# Substitutions in an antibody Fv against flavodoxin WrbA

The target is the multimeric flavodoxin WrbA from Bacillota: MKKVLVLSGSPRKDGNSDTLCDQFIKGVEESGHSATKIYVRDCKIGSCNACYACKKNGICVQKDDMSDILQQMINADVIVLATPVYFYSMDGQMKTLIDRTLPRYTEIKDKDFYFIATAAAGKSAMERTIDSLRGFTDCLPRAHVKGVIYGAGAWQLGDIQGNKAMREAYETGKNV

The starting Fv, numbered sequentially along each chain, is: VH: QITLKESGPTLVKPTQTLTLTCTFSGFSLDDAGAIVSWIRQPPGKALEWLASINDEDAKLYNPSLKSRLTVTKDTSKNQVVLTMTNMDPVDTATYYCARGDYTYFDYWGQGTLVTVSS VL: DIQMTQSPSSLSTSVGDRVTITCRASQDIDDDLAWYQQKPGKAPKLLIYDADSLQSGVASRFSGSGSGTDFTFTISSLQPEDVATYFCQQRFSLPWTFGQGTKLEIK

In silico complex, binder last:
Amino acid sequence: MKKVLVLSGSPRKDGNSDTLCDQFIKGVEESGHSATKIYVRDCKIGSCNACYACKKNGICVQKDDMSDILQQMINADVIVLATPVYFYSMDGQMKTLIDRTLPRYTEIKDKDFYFIATAAAGKSAMERTIDSLRGFTDCLPRAHVKGVIYGAGAWQLGDIQGNKAMREAYETGKNV
Amino acid sequence: QITLKESGPTLVKPTQTLTLTCTFSGFSLDDAGAIVSWIRQPPGKALEWLASINDEDAKLYNPSLKSRLTVTKDTSKNQVVLTMTNMDPVDTATYYCARGDYTYFDYWGQGTLVTVSS
Amino acid sequence: DIQMTQSPSSLSTSVGDRVTITCRASQDIDDDLAWYQQKPGKAPKLLIYDADSLQSGVASRFSGSGSGTDFTFTISSLQPEDVATYFCQQRFSLPWTFGQGTKLEIK
């Protein structure tokens, strides 16, 4: 029994990347694992101020939703990072969350990661975004990226619904 | 054994509304990832995708025809219904329903020729 | 809309010959391309999906290759039952679009 945490960075509820998260979760739950989805836009997460107060005791001075999200990341067996591609990069909400892991990122260890990215263009347009997400997981002890789901050719709300990435997300979730 | 069959009128007058029913067996639109689509082929011309409906009840339409199309499903009867308004002689075509489950269009109905003329 | 252009529009060859049909997309579609066979008065039959994957139950003489914008469909040794029209189709983005077809005949 694995605990799967899905961090949906979509700025739109039911956006293309968020829809793929739901398919991933469907697969996870059908395989008898538990899944928790955090829709990052609904969370209060301030930008890191580079104050270094957390260096001493692992606690950020900002009292917002990030402390709970961090604890869930530490407790999970599998973490999914999902983002639309904006300007060849992850969106601001996902990047803010990643920056705010600083107080306890070394405790996020032995995790299997999956990435979900969506873009209007093809797979090659998302490679820089995936590389940036790998940069984050490369900082984490014994993190393993087990798969990447590319939702290519999806621009408007709902475009992903007919895309082969729907099946890929579902099947990948079944096999975590 | 997966089968699909189109039914409906074969002759329609200009401006009338066409209603076609796809009846299928061997799968359910409740199956994860199931998609049923409508595709037409004018005589001697390329296939044109019209509309799709999936297991999540998402409805997808060809943008060039969206204002004229409605797709619905009745999962208990294994049916998908296409409605196309304001028919014109250029809409004369063979209309197919097809399954898109997990891959491209892997099972097709036999098609029904719909002629639009006075 | 992504335009799919097939070449040639028709082809006449002999039994046993190697047949090559090409399909070009107006933009990069990764490998999201299928090939269909359609005999007169019949519905299309899926042969190749994801550019190079053979559909279950399809003879091994059929194959596909390519990615991006340029795709090739091949029949390694033409059989009499292969007389048909062949279409490519992209499923990269909506609306999904088809090539105009290549009519294959035997001399």
């Amino acid at each position: 029994m694995k605990k799967v945490l899905v961090l949906s960075g979509s700025p739109r509820k039911d956006g293309n990347s968020d829809t793929l998260c739901d398919q991933f979760i469907k697969g996870v739950e059908e395989s008898g694992h538990s899944a928790t989805k955090i829709y990052v836009r609904d969370c209060k997460i301030g930008s890191c101020n580079a104050c270094y107060a957390c260096k001493k005791n692992g606690i950020c001075v900002q009292k917002d939703d990030m402390s709970d999200i961090l604890q869930q990341m530490i407790n999970a067996d599998v973490i999914v990072l999902a983002t639309p591609v904006y300007f060849y990069s992850m969106d601001g909400q996902m990047k803010t969350l990643i920056d705010r892991t600083l107080p306890r990122y070394t405790e996020i260890k032995d995790k299997d990661f999956y990435f979900i990215a969506t873009a209007a263009a093809g797979k090659s347009a998302m490679e820089r975004t995936i590389d940036s997400l790998r940069g984050f997981t490369d900082c984490l002890p014994r993190a393993h990226v087990k798969g990447v789901i590319y939702g290519a050719g999806a621009w408007q709300l709902g475009d992903i619904q007919g895309n082969k990435a729907m099946r890929e997300a579902y099947e990948t979730g079944k096999n975590v | 054994q997966i089968t699909l069959k189109e039914s409906g009128p074969t002759l329609v007058k200009p401006t009338q509304t066409l209603t076609l029913t796809c009846t299928f067996s061997g799968f359910s639109l409740d199956d994860a990832g199931a998609i049923v689509s409508w595709i037409r082929q004018p005589p001697g011309k390329a296939l044109e995708w019209l509309a799709s409906i999936n297991d999540e009840d998402a409805k997808l339409y060809n943008p060039s025809l969206k204002s004229r199309l409605t797709v619905t499903k009745d999962t208990s009867k294994n049916q998908v219904v296409l409605t196309m308004t304001n028919m014109d002689p250029v809409d004369t075509a063979t209309y197919y329903c097809a399954r898109g489950d997990y891959t491209y269009f892997d099972y097709w109905g036999q098609g029904t020729l719909v002629t639009v003329s006075s | 809309d992504i335009q799919m252009t097939q070449s040639p529009s028709s082809l006449s060859t002999s039994v046993g010959d190697r047949v090559t049909i090409t399909c070009r997309a107006s933009q990069d579609i990764d490998d999201d391309l299928a090939w269909y066979q359609q005999k007169p008065g019949k519905a299309p039959k899926l042969l190749i999906y994801d550019a190079d994957s053979l559909q279950s139950g399809v003879a091994s003489r059929f194959s596909g290759s390519g990615s991006g914008t340029d795709f090739t469909f091949t029949i390694s040794s033409l059989q009499p039952e292969d007389v048909a029209t062949y279409f490519c189709q992209q499923r990269f983005s909506l609306p999904w679009t088809f090539g105009q077809g290549t009519k294959l005949e035997i001399k």

All structures and binding effects described here are predicted by computation, and none is measured in the laboratory.

1. The first step combines heavy Y102F and light R91Q. Heavy Tyr102 in CDR-H3 rests against target Arg167, and light Arg91 in CDR-L3 grazes target Gly162. Think of the pair as a large predicted downgrade to binding. The variant has no reliable placement on the target, so contacts cannot explain the result. The starting Fv remains the working design.

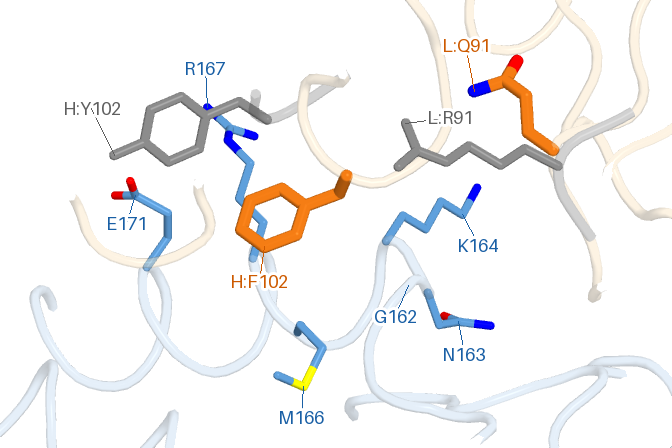
Heavy Y102F and light R91Q are overlaid on the earlier pose near target Gly162 and Arg167, with old side chains gray, new ones orange and target residues blue. Here and below, any dashes link polar atoms that lie close in one sampled model; the text counts only contacts that most of the models share.

2. Heavy Y102F is next joined by light D32T and S93A. The original residues contact target Arg167, Lys164 and Gly153, respectively, with light Asp32 in CDR-L1 forming a salt bridge. With these substitutions in place, predicted binding is much weaker than for the working design. No dependable pose emerges. Two hydroxyl groups and a carboxylate are replaced together, and their effects cannot be separated.

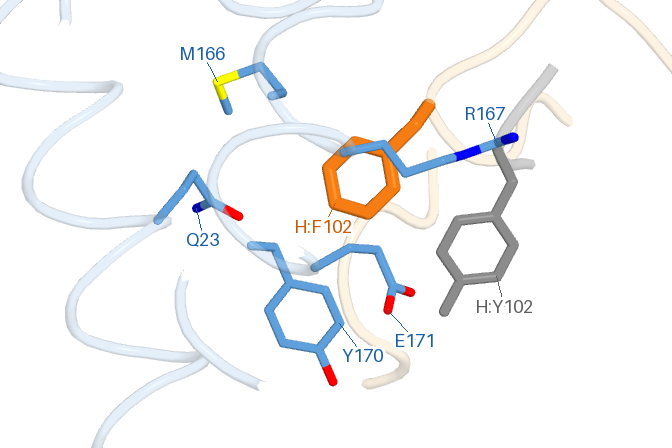
Heavy Y102F is shown with target Met166, Arg167 and Tyr170.

3. This step makes heavy I35R, heavy L60Y and light D32W. Heavy Ile35 has no persistent target contact, heavy Leu60 lies against target Gln161, and light Asp32 pairs with target Lys164. The model says the set greatly weakens the interface, and it cannot place the variant with confidence. All three side chains grow, so crowding is one possible cause.

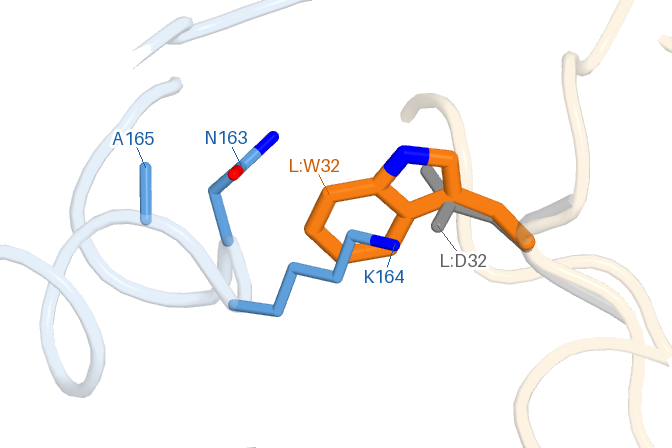
Light D32W is overlaid on the earlier pose beside target Asn163, Lys164 and Ala165.

4. Heavy A58L, heavy Y102Q and light D32E replace residues that contact target Gln161, Arg167 and Lys164, respectively. Think of this combination as a major downgrade to computed binding. Its new contacts are uncertain. Glutamine lacks the flat ring that can lie along an arginine, which may contribute, although the other substitutions could matter as much.

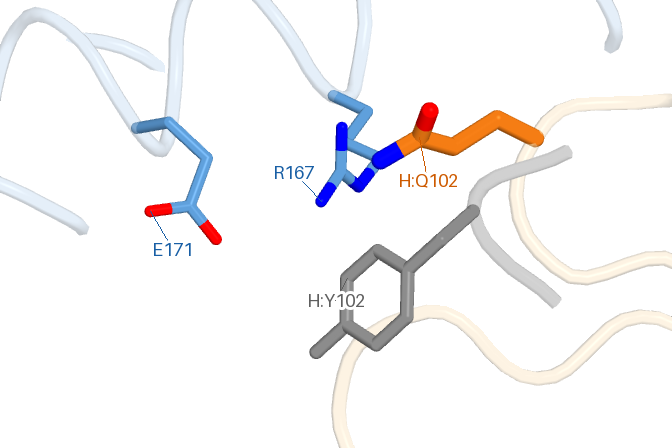
Heavy Y102Q is overlaid on the earlier pose near target Arg167 and Glu171.

5. The substitutions are heavy I35D, heavy Y102K and light D32E. Heavy Ile35 in CDR-H1 has no regular partner on the target, while heavy Tyr102 meets target Arg167 and light Asp32 meets target Lys164. With all three in place, binding is expected to be far weaker than for the working design. No trustworthy pose is found. The lysine may repel target Arg167, and a charge at heavy position 35 may disturb the Fv's own packing.

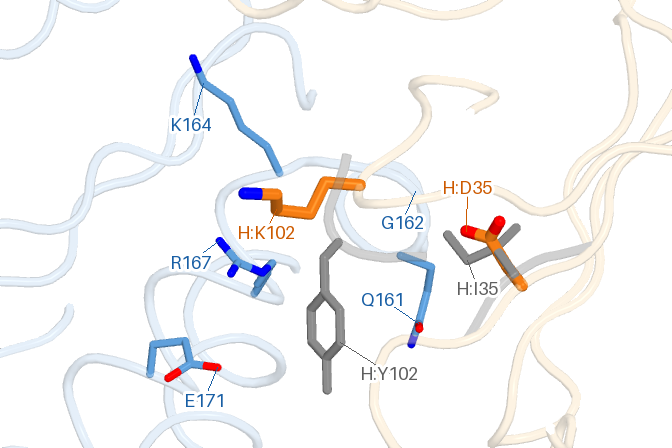
Heavy Y102K and I35D are overlaid on the earlier pose near target Gln161, Lys164 and Arg167.

6. Heavy D55N and E56R alter neighboring CDR-H2 acids, both salt-bridged to target Lys26. The model says the pair sharply weakens the interface. The complex is too uncertain to assign contacts, but a plausible reason is that target Lys26 loses both acidic partners and faces a positive charge instead.

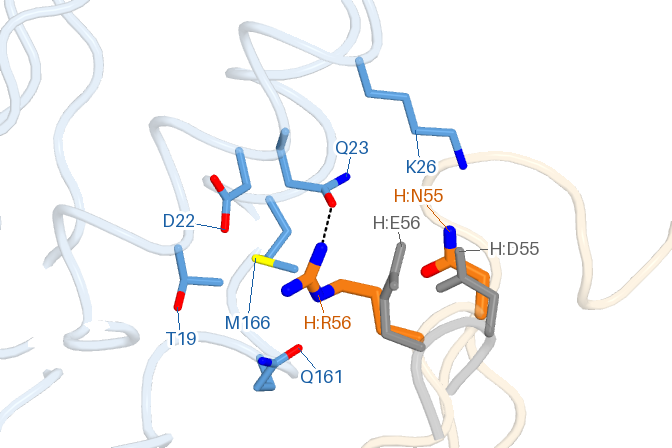
Heavy E56R and D55N are shown with target Asp22, Gln23 and Lys26.

7. This step introduces light D30E, F92L and W96Q. Light Asp30 hydrogen-bonds to the backbone of target Lys123, light Phe92 covers target Ala121, Gly122, Ala152 and Gly153, and light Trp96 sits against target Gly162. Think of the trio as a steep predicted downgrade to binding. The variant cannot be positioned reliably. Glycine and alanine leave the backbone accessible to broad rings, so removing two aromatic side chains may cost much of this packing.

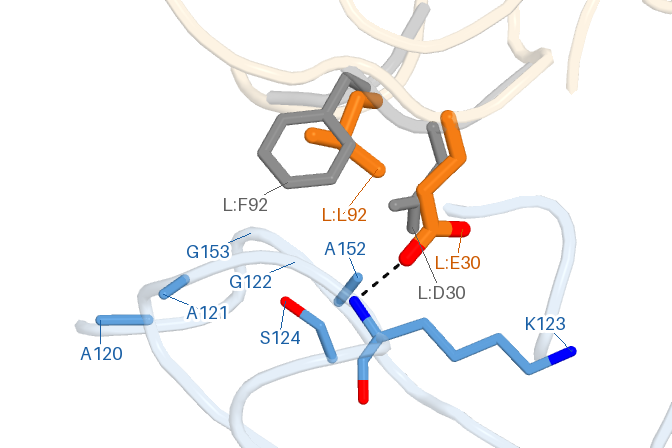
Light F92L and D30E are shown with target Ala121, Gly122, Lys123, Ala152 and Gly153.

8. Heavy A32V accompanies light D30E and R91Q. Heavy Ala32 in CDR-H1 touches target Tyr170, light Asp30 bonds to the backbone of target Lys123, and light Arg91 brushes target Gly162. With these changes in place, predicted binding is stronger, and the variant becomes the working design. Heavy Val32 stays against target Tyr170, while light Gln91 has no persistent contact. Light Glu30 keeps the backbone bond and adds packing against target Gly122 and Lys123. The slightly larger valine and glutamate may fill the interface better, though no single substitution can be credited.

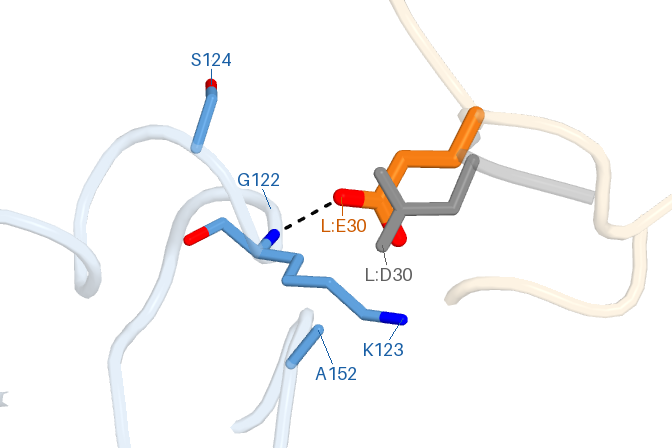
Light D30E is shown with target Gly122, Lys123 and Ser124.

9. The next set is heavy V32H, heavy A58Q and light F92I. Heavy Val32 contacts target Tyr170, heavy Ala58 contacts target Gln161, and light Phe92 spans the target's glycine and alanine patch. The model says the set severely weakens the interface, leaving no convincing pose. Isoleucine, like leucine in step 7, may cover the patch less well than a ring, but neither is tested alone.

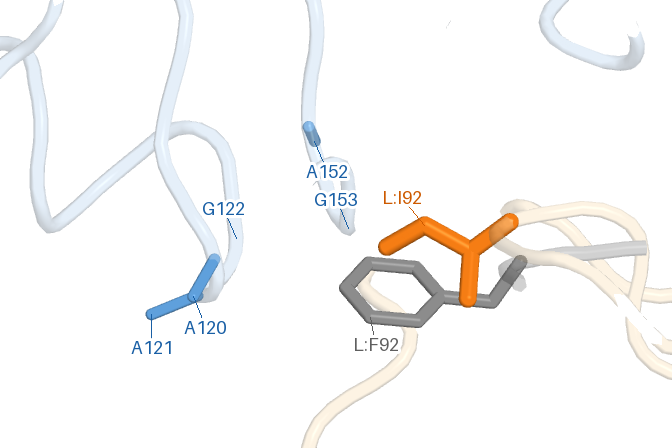
Light F92I is shown with target Ala121, Gly122, Ala152 and Gly153.

10. Heavy D55W and A58T are combined with light E30Q. Heavy Asp55 pairs with target Lys26, heavy Ala58 meets target Gln161, and light Glu30 engages target Gly122 and Lys123. Think of these substitutions as a large downgrade to modelled binding. The bound arrangement is unresolved. A neutral amide may hold the backbone of target Lys123 less firmly than a carboxylate, or the bulkier CDR-H2 residues may fit poorly.

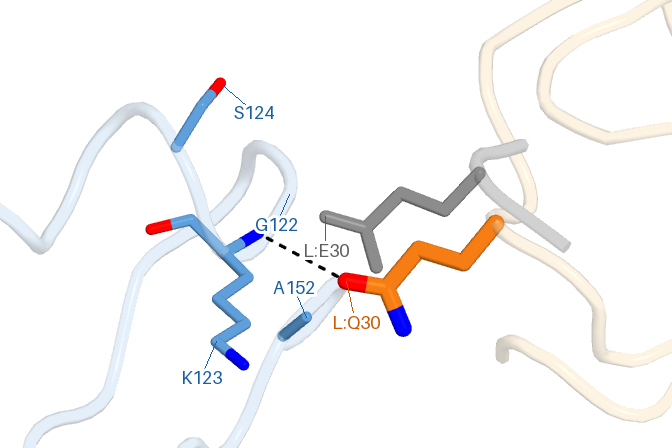
Light E30Q is shown with target Gly122, Lys123 and Ser124.

11. Heavy G33A and light L94F change residues that only skim target Arg167 and Asp159, respectively. With both in place, computed binding is much weaker than for the working design. There is no reliable pose, and the faint original contacts do not explain so large a loss. Limited room, or a need for glycine's flexibility in CDR-H1, is a possibility.

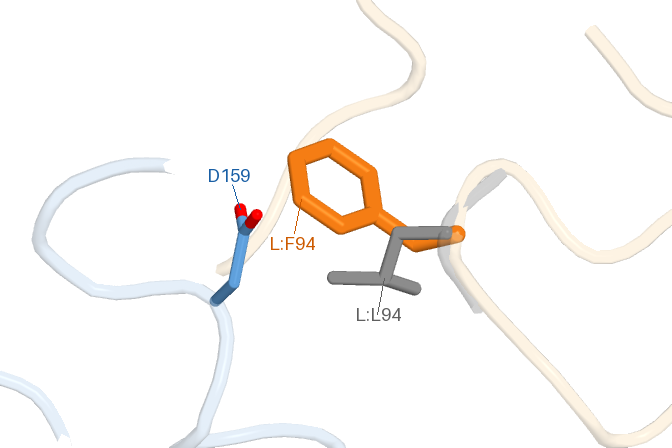
Light L94F is overlaid on the earlier pose beside target Asp159.

12. This step makes heavy D55Y, light D32T and light D50Q. Heavy Asp55 forms a salt bridge with target Lys26, and both light-chain aspartates do so with target Lys164. The model says the set strengthens the interface, and all three substitutions are carried forward. Heavy Tyr55 lies against target Gln23 and hydrogen-bonds to it. Light Thr32 has no lasting contact, and light Gln50 in CDR-L2 only grazes target Lys164. The tyrosine's contacts may offset the lost bridges, particularly as heavy Glu56 still pairs with target Lys26.

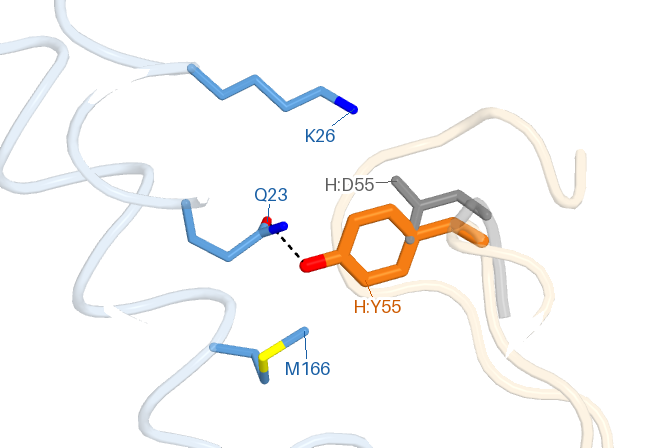
Heavy D55Y is shown with target Gln23, Lys26 and Met166.

13. Heavy N54S and E56Q come with light D31W. Heavy Asn54 hydrogen-bonds to the side chain and backbone of target Gln161, heavy Glu56 bonds to target Gln23 and Lys26, and light Asp31 lightly touches target Lys164. Think of the combination as a major predicted downgrade to binding. New contacts cannot be assigned with confidence. Serine may be too short to keep the asparagine's bonds, and glutamine cannot supply the remaining salt bridge to target Lys26.

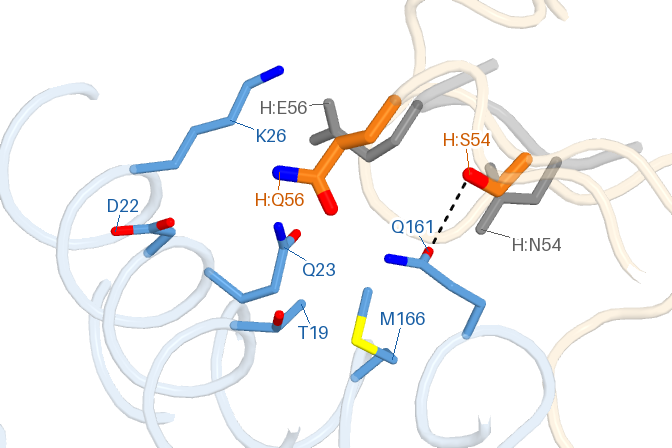
Heavy E56Q and N54S are shown with target Gln23, Lys26 and Gln161.

14. The substitutions are heavy E56L, heavy T103I and light E30D. Heavy Glu56 engages target Gln23 and Lys26, heavy Thr103 rests on target Lys164, and light Glu30 lies along target Gly122 and Lys123. With this set in place, predicted binding is weaker than for the working design. Heavy Leu56 merely brushes target Gln23, Gln161 and Met166, while heavy Ile103 still meets target Lys164. Light Asp30 keeps its backbone bond to target Lys123 but no longer packs against that residue. The polar bonds lost at heavy position 56 and the shorter light-chain acid may both contribute.

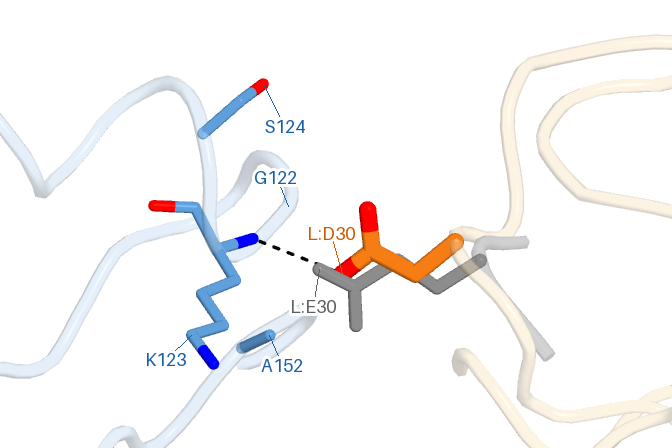
Light E30D is shown with target Gly122, Lys123 and Ser124.

15. Heavy V32H is paired with heavy T103W. Heavy Val32 touches target Tyr170 and hydrogen-bonds through its own backbone to target Arg167, while heavy Thr103 contacts target Lys164. The model says the pair greatly weakens the interface. Heavy His32 stays against target Tyr170 and gains a hydrogen bond to target Gln23, but loses the one to target Arg167. Heavy Trp103 remains on target Lys164. These contacts hardly account for the size of the loss, and the larger rings may strain the loops.

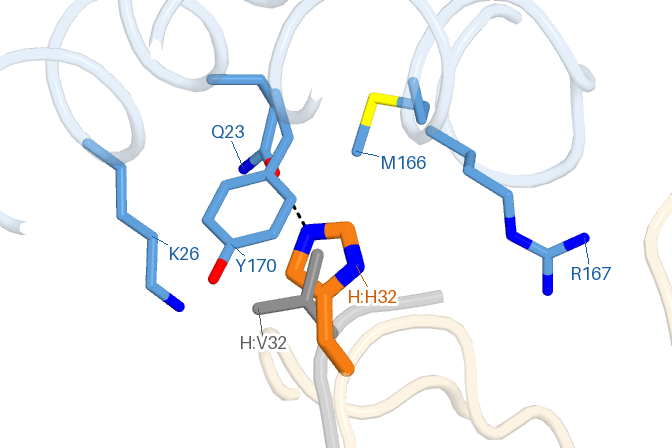
Heavy V32H is shown with target Gln23, Arg167 and Tyr170.

16. Heavy Y102F is combined with light Q50D. Heavy Tyr102 now lies against target Lys164 and Arg167, and light Gln50 skims target Lys164. Think of the pair as a predicted upgrade to binding, and it joins the working design. Heavy Phe102 nestles against target Met166, Arg167 and Tyr170, while light Asp50 still only grazes target Lys164. Elsewhere, heavy Thr103 gains contact with target Asn163, light Asp31 forms a salt bridge with target Lys164, and light Gln91 bonds to the backbone of target Gly162. Heavy Asn54 loses its bond to the backbone of target Gln161, and light Phe92 loses its packing with target Ala121. Removing the hydroxyl may let the ring settle along the helix, and the restored acid may attract the lysine. Because heavy Y102F also appears in steps 1 and 2, any benefit probably depends on the surrounding residues.

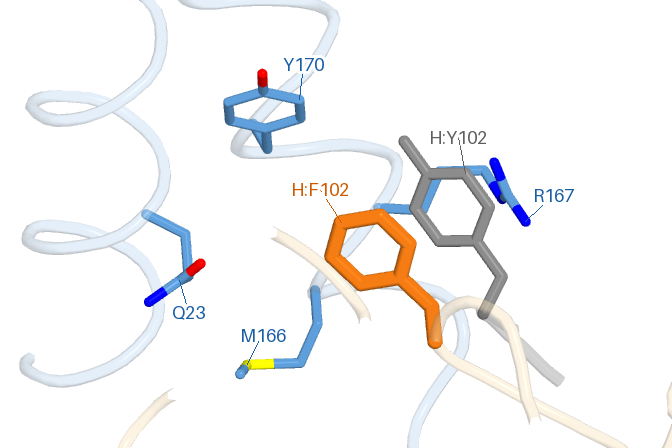
Heavy Y102F is shown near target Met166, Arg167 and Tyr170, with the old binder overlaid on the new pose.

The best design overall comes from step 16 and is predicted to bind far better than the starting Fv. It carries heavy A32V, D55Y and Y102F and light D30E, D32T and R91Q, with light position 50 back to aspartate.

Its sequence is: VH: QITLKESGPTLVKPTQTLTLTCTFSGFSLDDVGAIVSWIRQPPGKALEWLASINYEDAKLYNPSLKSRLTVTKDTSKNQVVLTMTNMDPVDTATYYCARGDFTYFDYWGQGTLVTVSS VL: DIQMTQSPSSLSTSVGDRVTITCRASQDIEDTLAWYQQKPGKAPKLLIYDADSLQSGVASRFSGSGSGTDFTFTISSLQPEDVATYFCQQQFSLPWTFGQGTKLEIK

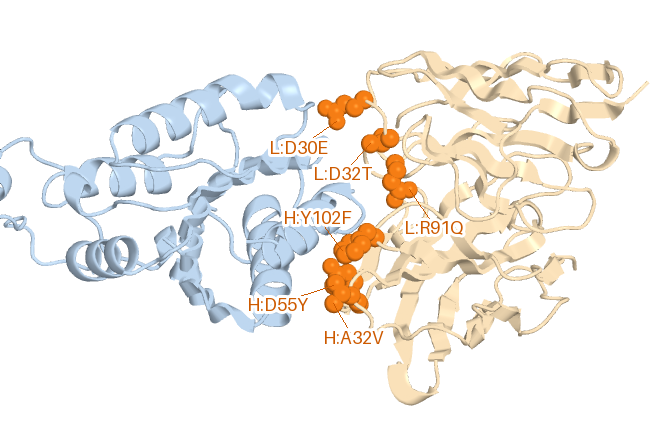
The whole final complex is shown with the target pale blue, the binder pale orange and side chains that differ from the start as orange spheres.

The predictions favor aromatic packing supported by well-placed acids, although every position is tested only in combination. Rings suit light Phe92 over target Gly122, Ala152 and Gly153, light Trp96 over target Gly162, and heavy Phe102 against the helix bearing target Met166, Arg167 and Tyr170. Heavy Tyr55 offers target Gln23 both a ring and a hydrogen bond. Among the acids, heavy Glu56 pairs with target Lys26, heavy Asp101 with target Arg167 and light Asp31 with target Lys164, while light Glu30 reaches the backbone of target Lys123. The amides of heavy Asn54 and light Gln91 bond to target Gln161 and Gly162, respectively.

Compact side chains are favored at heavy positions 32, 33, 58 and 103. Predicted binding falls in every variant that removes the acid at heavy 56, removes the ring at heavy 102 or light 92, or puts a charge at heavy 35. Not every salt bridge appears necessary, since the best design does without those first made by heavy Asp55, light Asp32 and light Asp50.